# Substitutions in an antibody Fv against a bacterial DUF4258 domain-containing protein

The surface that this Fv covered on the bacterial DUF4258 domain-containing protein had two parts: a helix rich in charged side chains, and neighbouring strands where hydrophobic residues lay among charged ones.

Target sequence: MTVKVHPHARERMRERGASENQVMKTVETGERFPAKFGRSGFRRNFVFDGVWRGKEYKTKQIEVYGVEEAANFIVISVVVKYF

Starting Fv: VH: EVQLVESGGGLVQPGGSLRLSCAASGFTFNDGLTNWVRQAPGKGLEWVGEIFIDGEGSTTHYAESVKGRFTISRDDSKNSLYLQMNSLKTEDTAVYYCARNDEDPETGKFYFYGLDPWGQGTTVTVSS VL: DIVMTQTPLSLSVTPGQPASISCKSSQSSSESYLSLFVNWVLQKPGQSPQRLIYEASKRFSGVPDRFSGSGSGTDFTLKISRVEAEDVGVYYCMQSWEGLTFGQGTKLEIK

Structure prediction before any mutation:
């Protein structure tokens, strides 16, 4: 299954500090949950232990929302949380 | 019920400026993607630009035909978006619509499944 | 930019007869994922545009089942199985994968 990323989601990844590898790991190994309109969500925590925009955090959580299309998973939304 | 209402259209000379407003009711612009779309007299729909808003701020994109001349901005206190149009040309004459990309109101996620609502439009005429 | 090309640009249809509108994208690859971001929009006379079809083939709530969409790759089709008087207006395909672009529109009239 090939992961493809909508241009808007890619821009959000850059703005929020989510790498392509982290998004792929979230789809591959994250907790799957259903989302509206036949979409799928995946959620995974990552050890961060770092500084994001001037504040320290231990964990980065990535949520990935997308849709399956044939052999592709198309990422349409990415949410990044630090805590 | 969600609704968008455009205003601020009028007659303006080439080279002039005009600011359009898009007011929302039934939802807030604080998280989402909204588009400006225009329609010249007797012509089809043409995308003008977009504003994407989230908790960290906003990002804008524009059609090549208006880049550098048009600016989209927000006023959270009035739950409104603006389209500032500078250096207007006769080819900018059109009805201007704002239209929201649909989103899940429970999660705030975009699903890119269409534009709803659309406003009623506001008319801009650029003529000497 | 992705260009969406509609044919025909106008249709004149007897009530009760079918109508079919074609939309082709200029995207250089024939990857099937574009269909997830192809929509159809209807603008009735004197009204703002309204949504009709999403993901190339799925009807929005309240859209009659005489409307159907299909297609993949670069070729998309909107069909109306039995045209009614309320169906008059201009139909646009649009894509939301890379920017937002509309086809030229197809004006549907009753003859």
């Amino acid at each position: 299954m090939t992961v493809k990323v909508h241009p808007h989601a890619r821009e959000r990844m850059r703005e929020r500090g989510a790498s392509e590898n982290q998004v792929m790991k979230t789809v591959e190994t994250g907790e799957r949950f259903p989302a509206k309109f036949g979409r799928s969500g995946f959620r995974r925590n990552f050890v961060f232990d770092g500084v994001w925009r001037g504040k320290e955090y231990k964990t980065k959580q990535i949520e990935v929302y997308g849709v399956e299309e044939a052999a592709n998973f198309i990422v349409i939304s990415v949410v990044v949380k630090y805590f | 019920e969600v609704q968008l209402v455009e205003s601020g259209g009028g007659l303006v000379q080439p080279g002039g400026s005009l600011r359009l407003s898009c007011a929302a009711s039934g939802f807030t612009f604080n998280d989402g993607l909204t588009n400006w779309v225009r329609q010249a007299p007797g012509k089809g729909l043409e995308w003008v630009g977009e504003i994407f808003i989230d908790g960290e701020g906003s990002t804008t994109h524009y059609a090549e035909s208006v880049k550098g001349r048009f600016t989209i901005s927000r006023d959270d206190s009035k739950n409104s978006l603006y389209l500032q149009m500078n250096s207007l040309k006769t080819e900018d004459t059109a009805v201007y619509y704002c239209a929201r990309n649909d989103e899940d109101p429970e999660t705030g996620k975009f699903y890119f499944y269409g534009l709803d609502p659309w406003g009623q439009g506001t008319t801009v005429t650029v003529s000497s | 930019d992705i260009v969406m090309t509609q044919t025909p640009l106008s249709l004149s249809v007897t009530p009760g007869q079918p109508a079919s509108i074609s939309c082709k994208s200029s995207q250089s690859s024939s990857e099937s994922y574009l269909s997830l971001f192809v929509n159809w929009v209807l603008q009735k006379p004197g009204q703002s545009p309204q949504r009709l079809i999403y993901e190339a083939s799925k009807r929005f709530s309240g859209v009659p089942d005489r409307f159907s969409g299909s297609g993949s790759g670069t070729d998309f089709t909107l069909k109306i199985s039995r045209v009614e008087a309320e169906d008059v207006g201009v139909y646009y395909c649009m894509q939301s994968w890379e920017g937002l672009t509309f086809g030229q529109g197809t004006k549907l009239e009753i003859k």

Numbering runs sequentially along each chain and follows no antibody scheme. All structures and binding effects here were computed, and would need experiments to confirm them.

Initially, heavy-chain CDR-H2 faced the target helix around His8, Arg12, Glu15 and Arg16, while CDR-H3 reached target Lys36, Phe37 and Arg39. The light-chain loops covered target His6, Ile74 and their neighbours. Each round modified the incumbent, the best design so far, and was judged against it.

1. Heavy-chain K109Y with light-chain W97F lowered computed binding. Heavy-chain Lys109 had rested against target Tyr65 and Val79, and light-chain Trp97 against target His6, Pro7 and Ile74. The smaller phenylalanine may have covered that patch less well, but the variant could not be placed reliably.

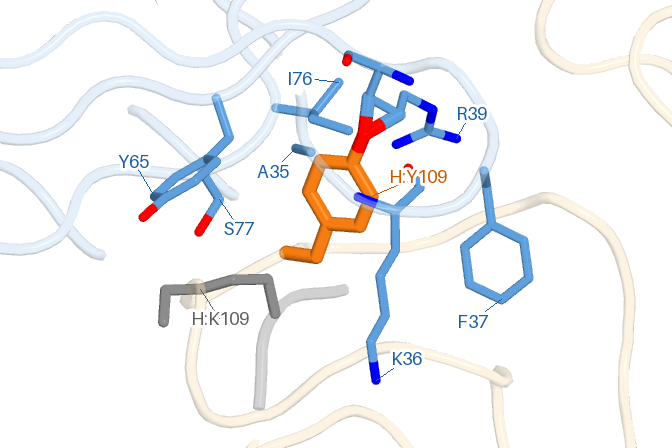
Heavy-chain K109Y is shown near target Lys36, Tyr65 and Ser77, with the old side chain gray, the new one orange and target residues blue. Dashes in these pictures mark polar contacts in a single prediction; the text goes by what most predictions agree on, which may be fewer bonds.

2. Heavy-chain D104L was predicted to be tolerated, with binding about unchanged, and the incumbent stayed. The CDR-H3 aspartate had formed a salt bridge with target Lys36. Leucine's placement was uncertain, but it cannot make that bridge, suggesting that the pairing contributed little overall.

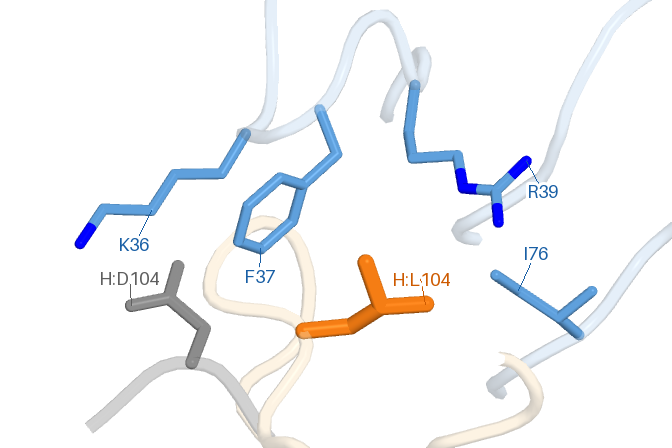
Heavy-chain D104L is overlaid on the earlier design's pose, beside target Lys36, Phe37 and Arg39.

3. The modelled interaction got weaker with heavy-chain F52I and light-chain S35N/L36K/W97N. Heavy-chain Phe52 had leaned on target Arg12. Light-chain Ser35 had only grazed target Glu69, whereas light-chain Leu36 and Trp97 both covered target Ile74. Polar replacements plausibly suited that hydrophobic spot poorly, though no dependable structure emerged to show it.

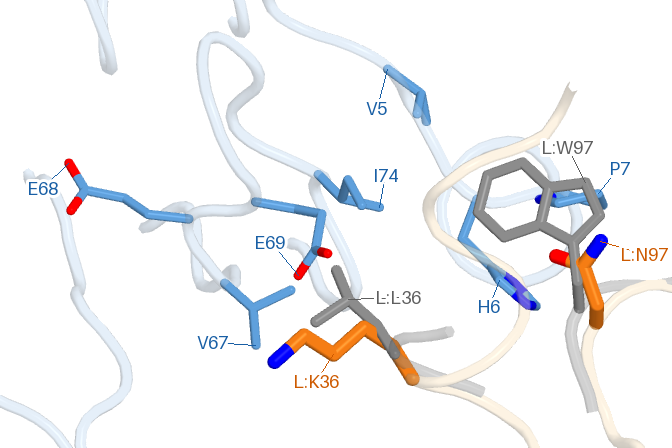
Light-chain L36K/W97N is shown with target His6, Pro7, Val67, Glu69 and Ile74.

4. Heavy-chain F110W/Y113H raised computed binding and became the incumbent. In CDR-H3, Phe110 had only brushed target Ile76 and Ser77, while the larger tryptophan packed against target Arg39 and Ile76. Heavy-chain His113 traded the tyrosine's contact with target Phe37 for a hydrogen bond to target Arg39. Either substitution could have supplied the gain.

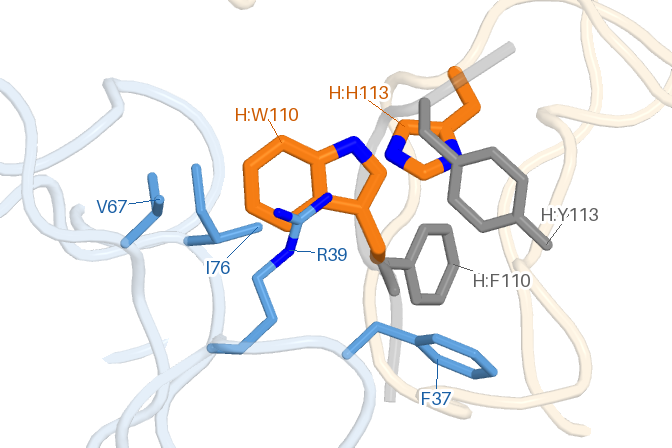
Heavy-chain F110W/Y113H is shown with target Phe37, Arg39 and Ile76.

5. Heavy-chain T59Y/W110K/H113W with light-chain F37V was predicted to be damaging. Heavy-chain Thr59 had hydrogen-bonded to target Glu15, and light-chain Phe37 had covered target His6, Ile74 and Ile76. Both new partners of target Arg39 were also replaced, one by a potentially repulsive lysine. Without a reliable pose, the cause remained open.

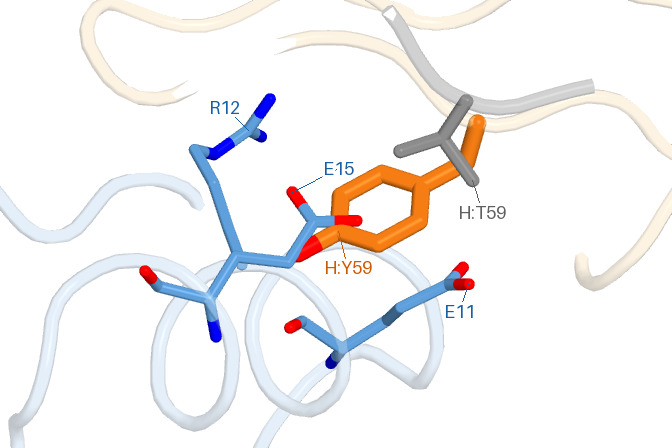
Heavy-chain T59Y is laid onto the earlier design's pose, near target Glu11, Arg12 and Glu15.

6. Computed binding went down sharply with heavy-chain L33Y and light-chain E31Y/Y33L/L36G. Heavy-chain Leu33 had touched target His8. In CDR-L1, Glu31 had no steady partner, but Tyr33 and Leu36 together covered target Lys4, Val67, Glu69 and Ile74. Shrinking both probably removed packing from the strands, although the new geometry was unresolved.

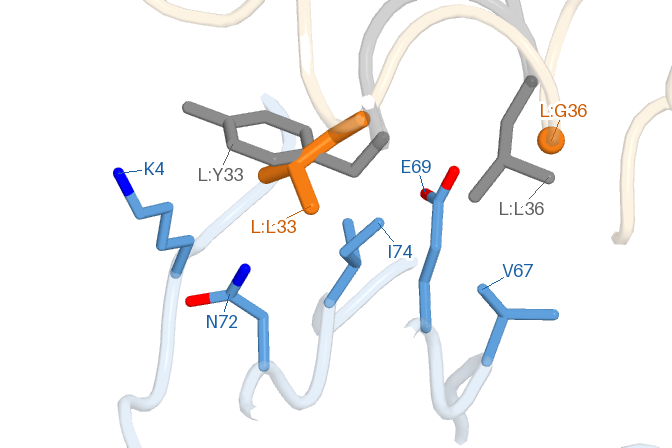
Light-chain Y33L/L36G is shown with target Lys4, Val67, Glu69 and Ile74.

7. Light-chain Y33R alone made the modelled interaction much weaker. The tyrosine had lain against target Lys4, Glu69 and Ile74. Arginine might have paired with the glutamate, but no convincing pose resulted. The site seemed to prefer a broad ring to a positive charge near the lysine.

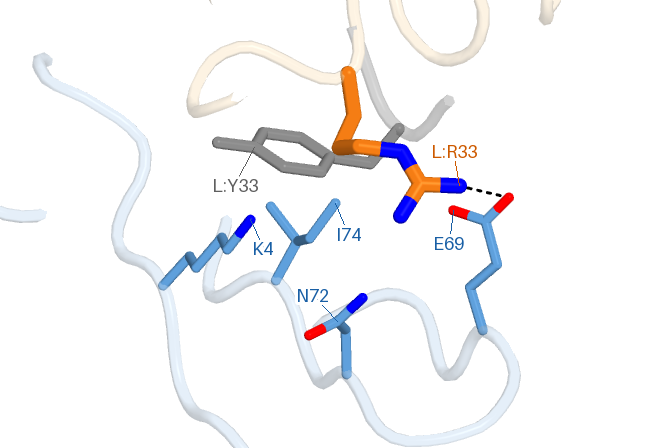
Light-chain Y33R is shown among target Lys4, Glu69, Asn72 and Ile74.

8. Heavy-chain F52D was predicted to be strongly advantageous and was carried forward. Where the CDR-H2 phenylalanine had packed against target Arg12, aspartate formed a salt bridge. Heavy-chain Glu50 and Trp110 also gained packing on target His8, and heavy-chain Asp54 on target Arg12. These gains apparently outweighed the aspartate's proximity to target Glu11 and Glu15, and a lost bridge between heavy-chain Glu56 and target Arg53.

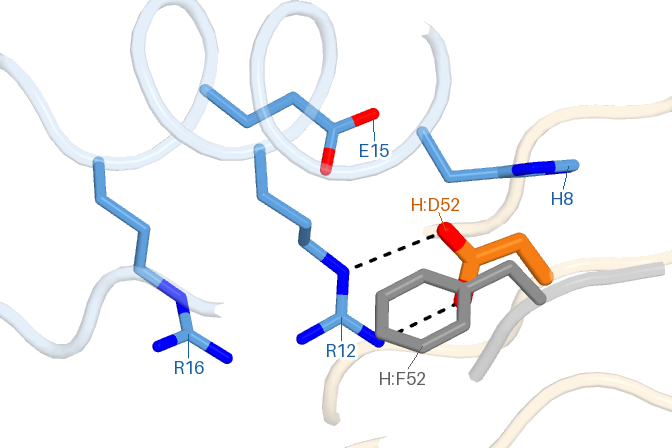
Heavy-chain F52D is shown with target His8, Arg12, Glu15 and Arg16.

9. With heavy-chain L33N/E50L and light-chain E55W/W97L, computed binding fell steeply. Both heavy-chain residues had contacted target His8, the glutamate through a hydrogen bond. Light-chain Glu55 had bridged to target Arg39, and light-chain Trp97 had covered target Val5 through Pro7 and Ile74. The new contacts were uncertain, and no single substitution could be blamed.

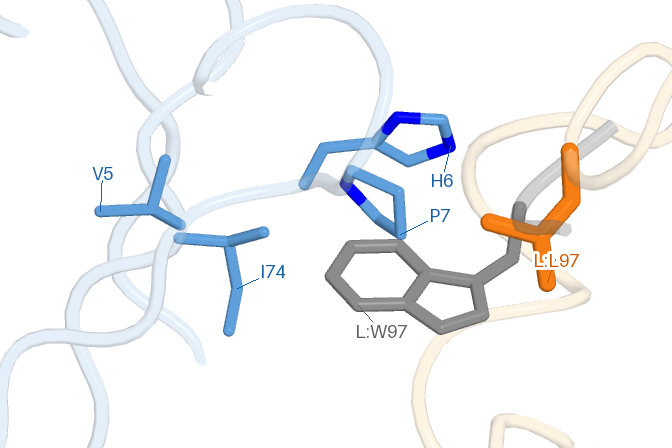
Light-chain W97L is shown with target Val5, His6, Pro7 and Ile74.

10. Heavy-chain E50T with light-chain L36E/F37V/Y54I was predicted to be very damaging. Heavy-chain Glu50 had bonded to target His8, and light-chain Tyr54 had touched target Phe37. No trustworthy pose was obtained, but light-chain Glu36 may have repelled target Glu69, where leucine had packed, while light-chain Val37 offered less surface to target His6, Ile74 and Ile76.

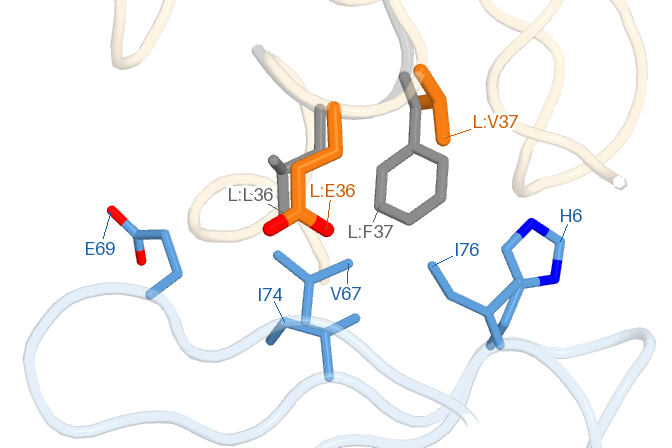
Light-chain L36E/F37V is superimposed on the earlier design's pose, with target His6, Glu69, Ile74 and Ile76.

11. The modelled interaction weakened with heavy-chain W110T and light-chain Y33S. The tryptophan had by now settled against target His8 and Arg12, whereas threonine scarcely reached the target. Serine hydrogen-bonded to target Glu69 but gave up the tyrosine's packing, and heavy-chain Glu50 lost hold of target His8. New polar contacts seemed a poor exchange for two aromatic side chains.

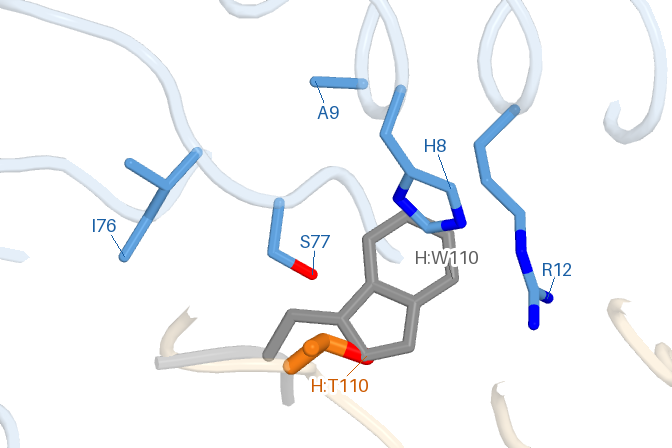
Heavy-chain W110T is shown with target His8, Arg12, Ile76 and Ser77.

12. Heavy-chain Y111E with light-chain E55Q sent computed binding far down. Heavy-chain Glu111 gained a salt bridge to target Arg39, but lost the tyrosine's backbone hydrogen bond there and its packing on target Lys36. Neutral light-chain Gln55 surrendered the existing bridge to that arginine. Supplying the charge from another loop apparently did not compensate.

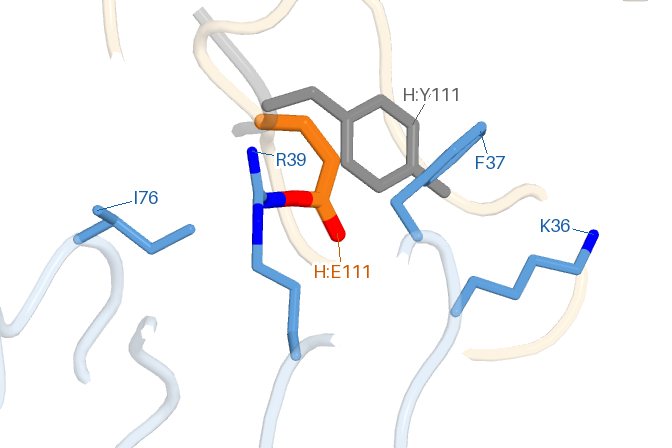
Heavy-chain Y111E is shown with target Lys36, Phe37 and Arg39.

13. Heavy-chain E50D/K109V/W110F with light-chain Y33W made the modelled interaction much stronger, giving a new incumbent. Light-chain Trp33 kept the tyrosine's contacts and extended to target Asn72. Heavy-chain Val109 retained packing on target Tyr65 and Ser77 without lysine's hydrogen bond, while heavy-chain Phe110 touched target His8 and made a backbone hydrogen bond to target Ser77. The shorter heavy-chain Asp50 released target His8, which bonded to heavy-chain Asp52 instead. Heavy-chain Tyr111 and His113 lost their hydrogen bonds to target Arg39. Better overall fit was plausible, but no substitution was isolated.

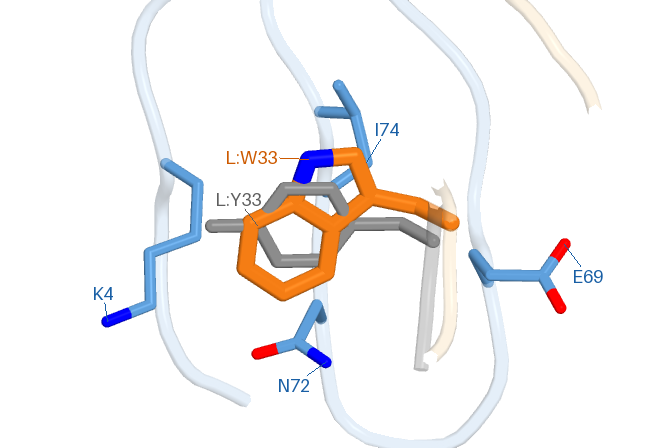
Light-chain Y33W is shown with target Lys4, Glu69, Asn72 and Ile74.

14. Light-chain S96Y was predicted to be severely damaging. This CDR-L3 position kept its backbone hydrogen bond to target His6, so its own contacts did not explain the result. The added bulk may have shifted neighbouring loops, since light-chain Trp33 lost target Asn72 and heavy-chain Val109 lost target Ser77, although other contacts formed.

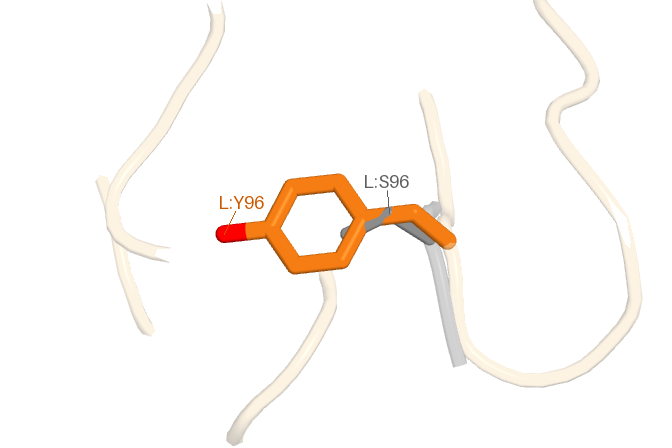
Light-chain S96Y is shown with no target residue close enough to draw.

15. Computed binding dropped greatly with heavy-chain H113R and light-chain W33Y. Arginine still packed against target Phe37, and tyrosine kept the tryptophan's partners, so the direct contacts explained little. A smaller ring, added positive charge near target Arg39, or the lost bond between heavy-chain Phe110 and target Ser77 might have contributed.

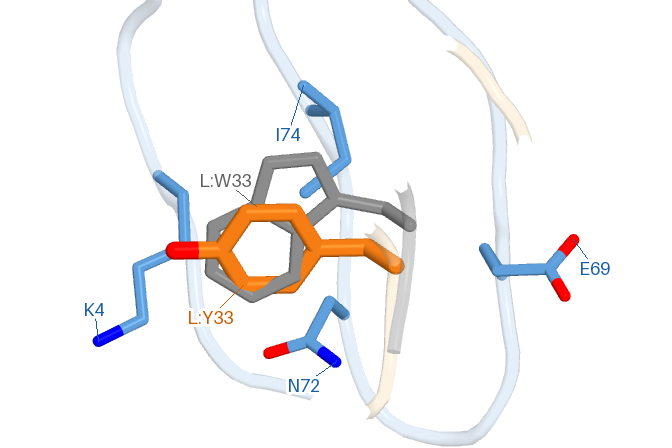
Light-chain W33Y is shown beside target Lys4, Glu69, Asn72 and Ile74.

16. Heavy-chain D52P/T107N weakened the modelled interaction. Proline gave up the aspartate's salt bridge to target Arg12 and hydrogen bond to target His8, and heavy-chain Asp31 also lost that arginine. Heavy-chain position 107 only skimmed target Tyr65 and Val79 before and after, making proline the likelier cause.

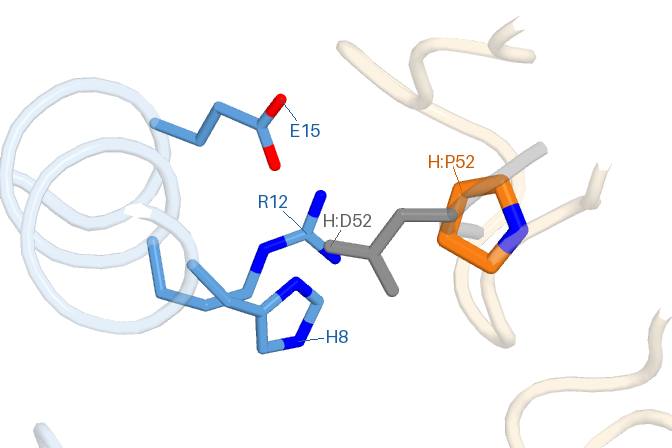
Heavy-chain D52P is shown with target His8, Arg12 and Glu15.

The round 13 design was the best overall, with predicted binding far stronger than at the start and a confidently modelled interface. It carried heavy-chain E50D/F52D/K109V/Y113H and light-chain Y33W, with heavy-chain position 110 back at phenylalanine.

Final Fv: VH: EVQLVESGGGLVQPGGSLRLSCAASGFTFNDGLTNWVRQAPGKGLEWVGDIDIDGEGSTTHYAESVKGRFTISRDDSKNSLYLQMNSLKTEDTAVYYCARNDEDPETGVFYFHGLDPWGQGTTVTVSS VL: DIVMTQTPLSLSVTPGQPASISCKSSQSSSESWLSLFVNWVLQKPGQSPQRLIYEASKRFSGVPDRFSGSGSGTDFTLKISRVEAEDVGVYYCMQSWEGLTFGQGTKLEIK

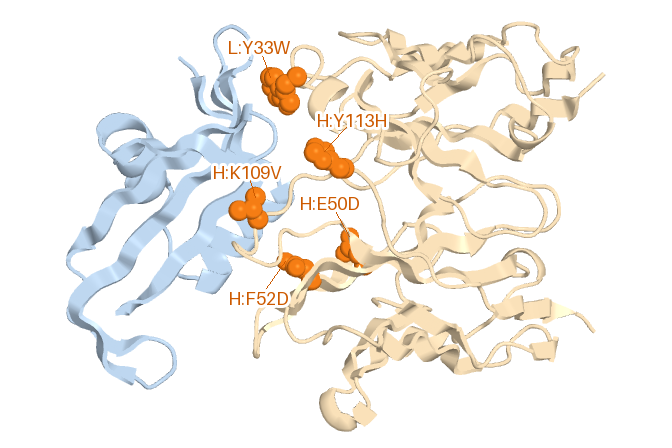
The whole final complex is shown with the target pale blue, the binder pale orange and side chains differing from the start as orange spheres.

Against the helix, the predictions favored acidic side chains: heavy-chain Asp31, Asp52 and Asp54 surrounded target Arg12, with the clearest evidence for Asp52. Elsewhere they favored aromatic cover, with light-chain Trp33, Phe37 and Trp97 around target Ile74, heavy-chain Phe110 and Phe112 on target His8, and heavy-chain Tyr111 joining the acidic light-chain Glu55 at target Arg39. Most of those preferences rested on grouped substitutions or contacts alone. The clearest things to avoid were arginine at light-chain 33 and a bulky tyrosine at light-chain 96, followed more tentatively by replacing those aromatic rings with small or polar side chains.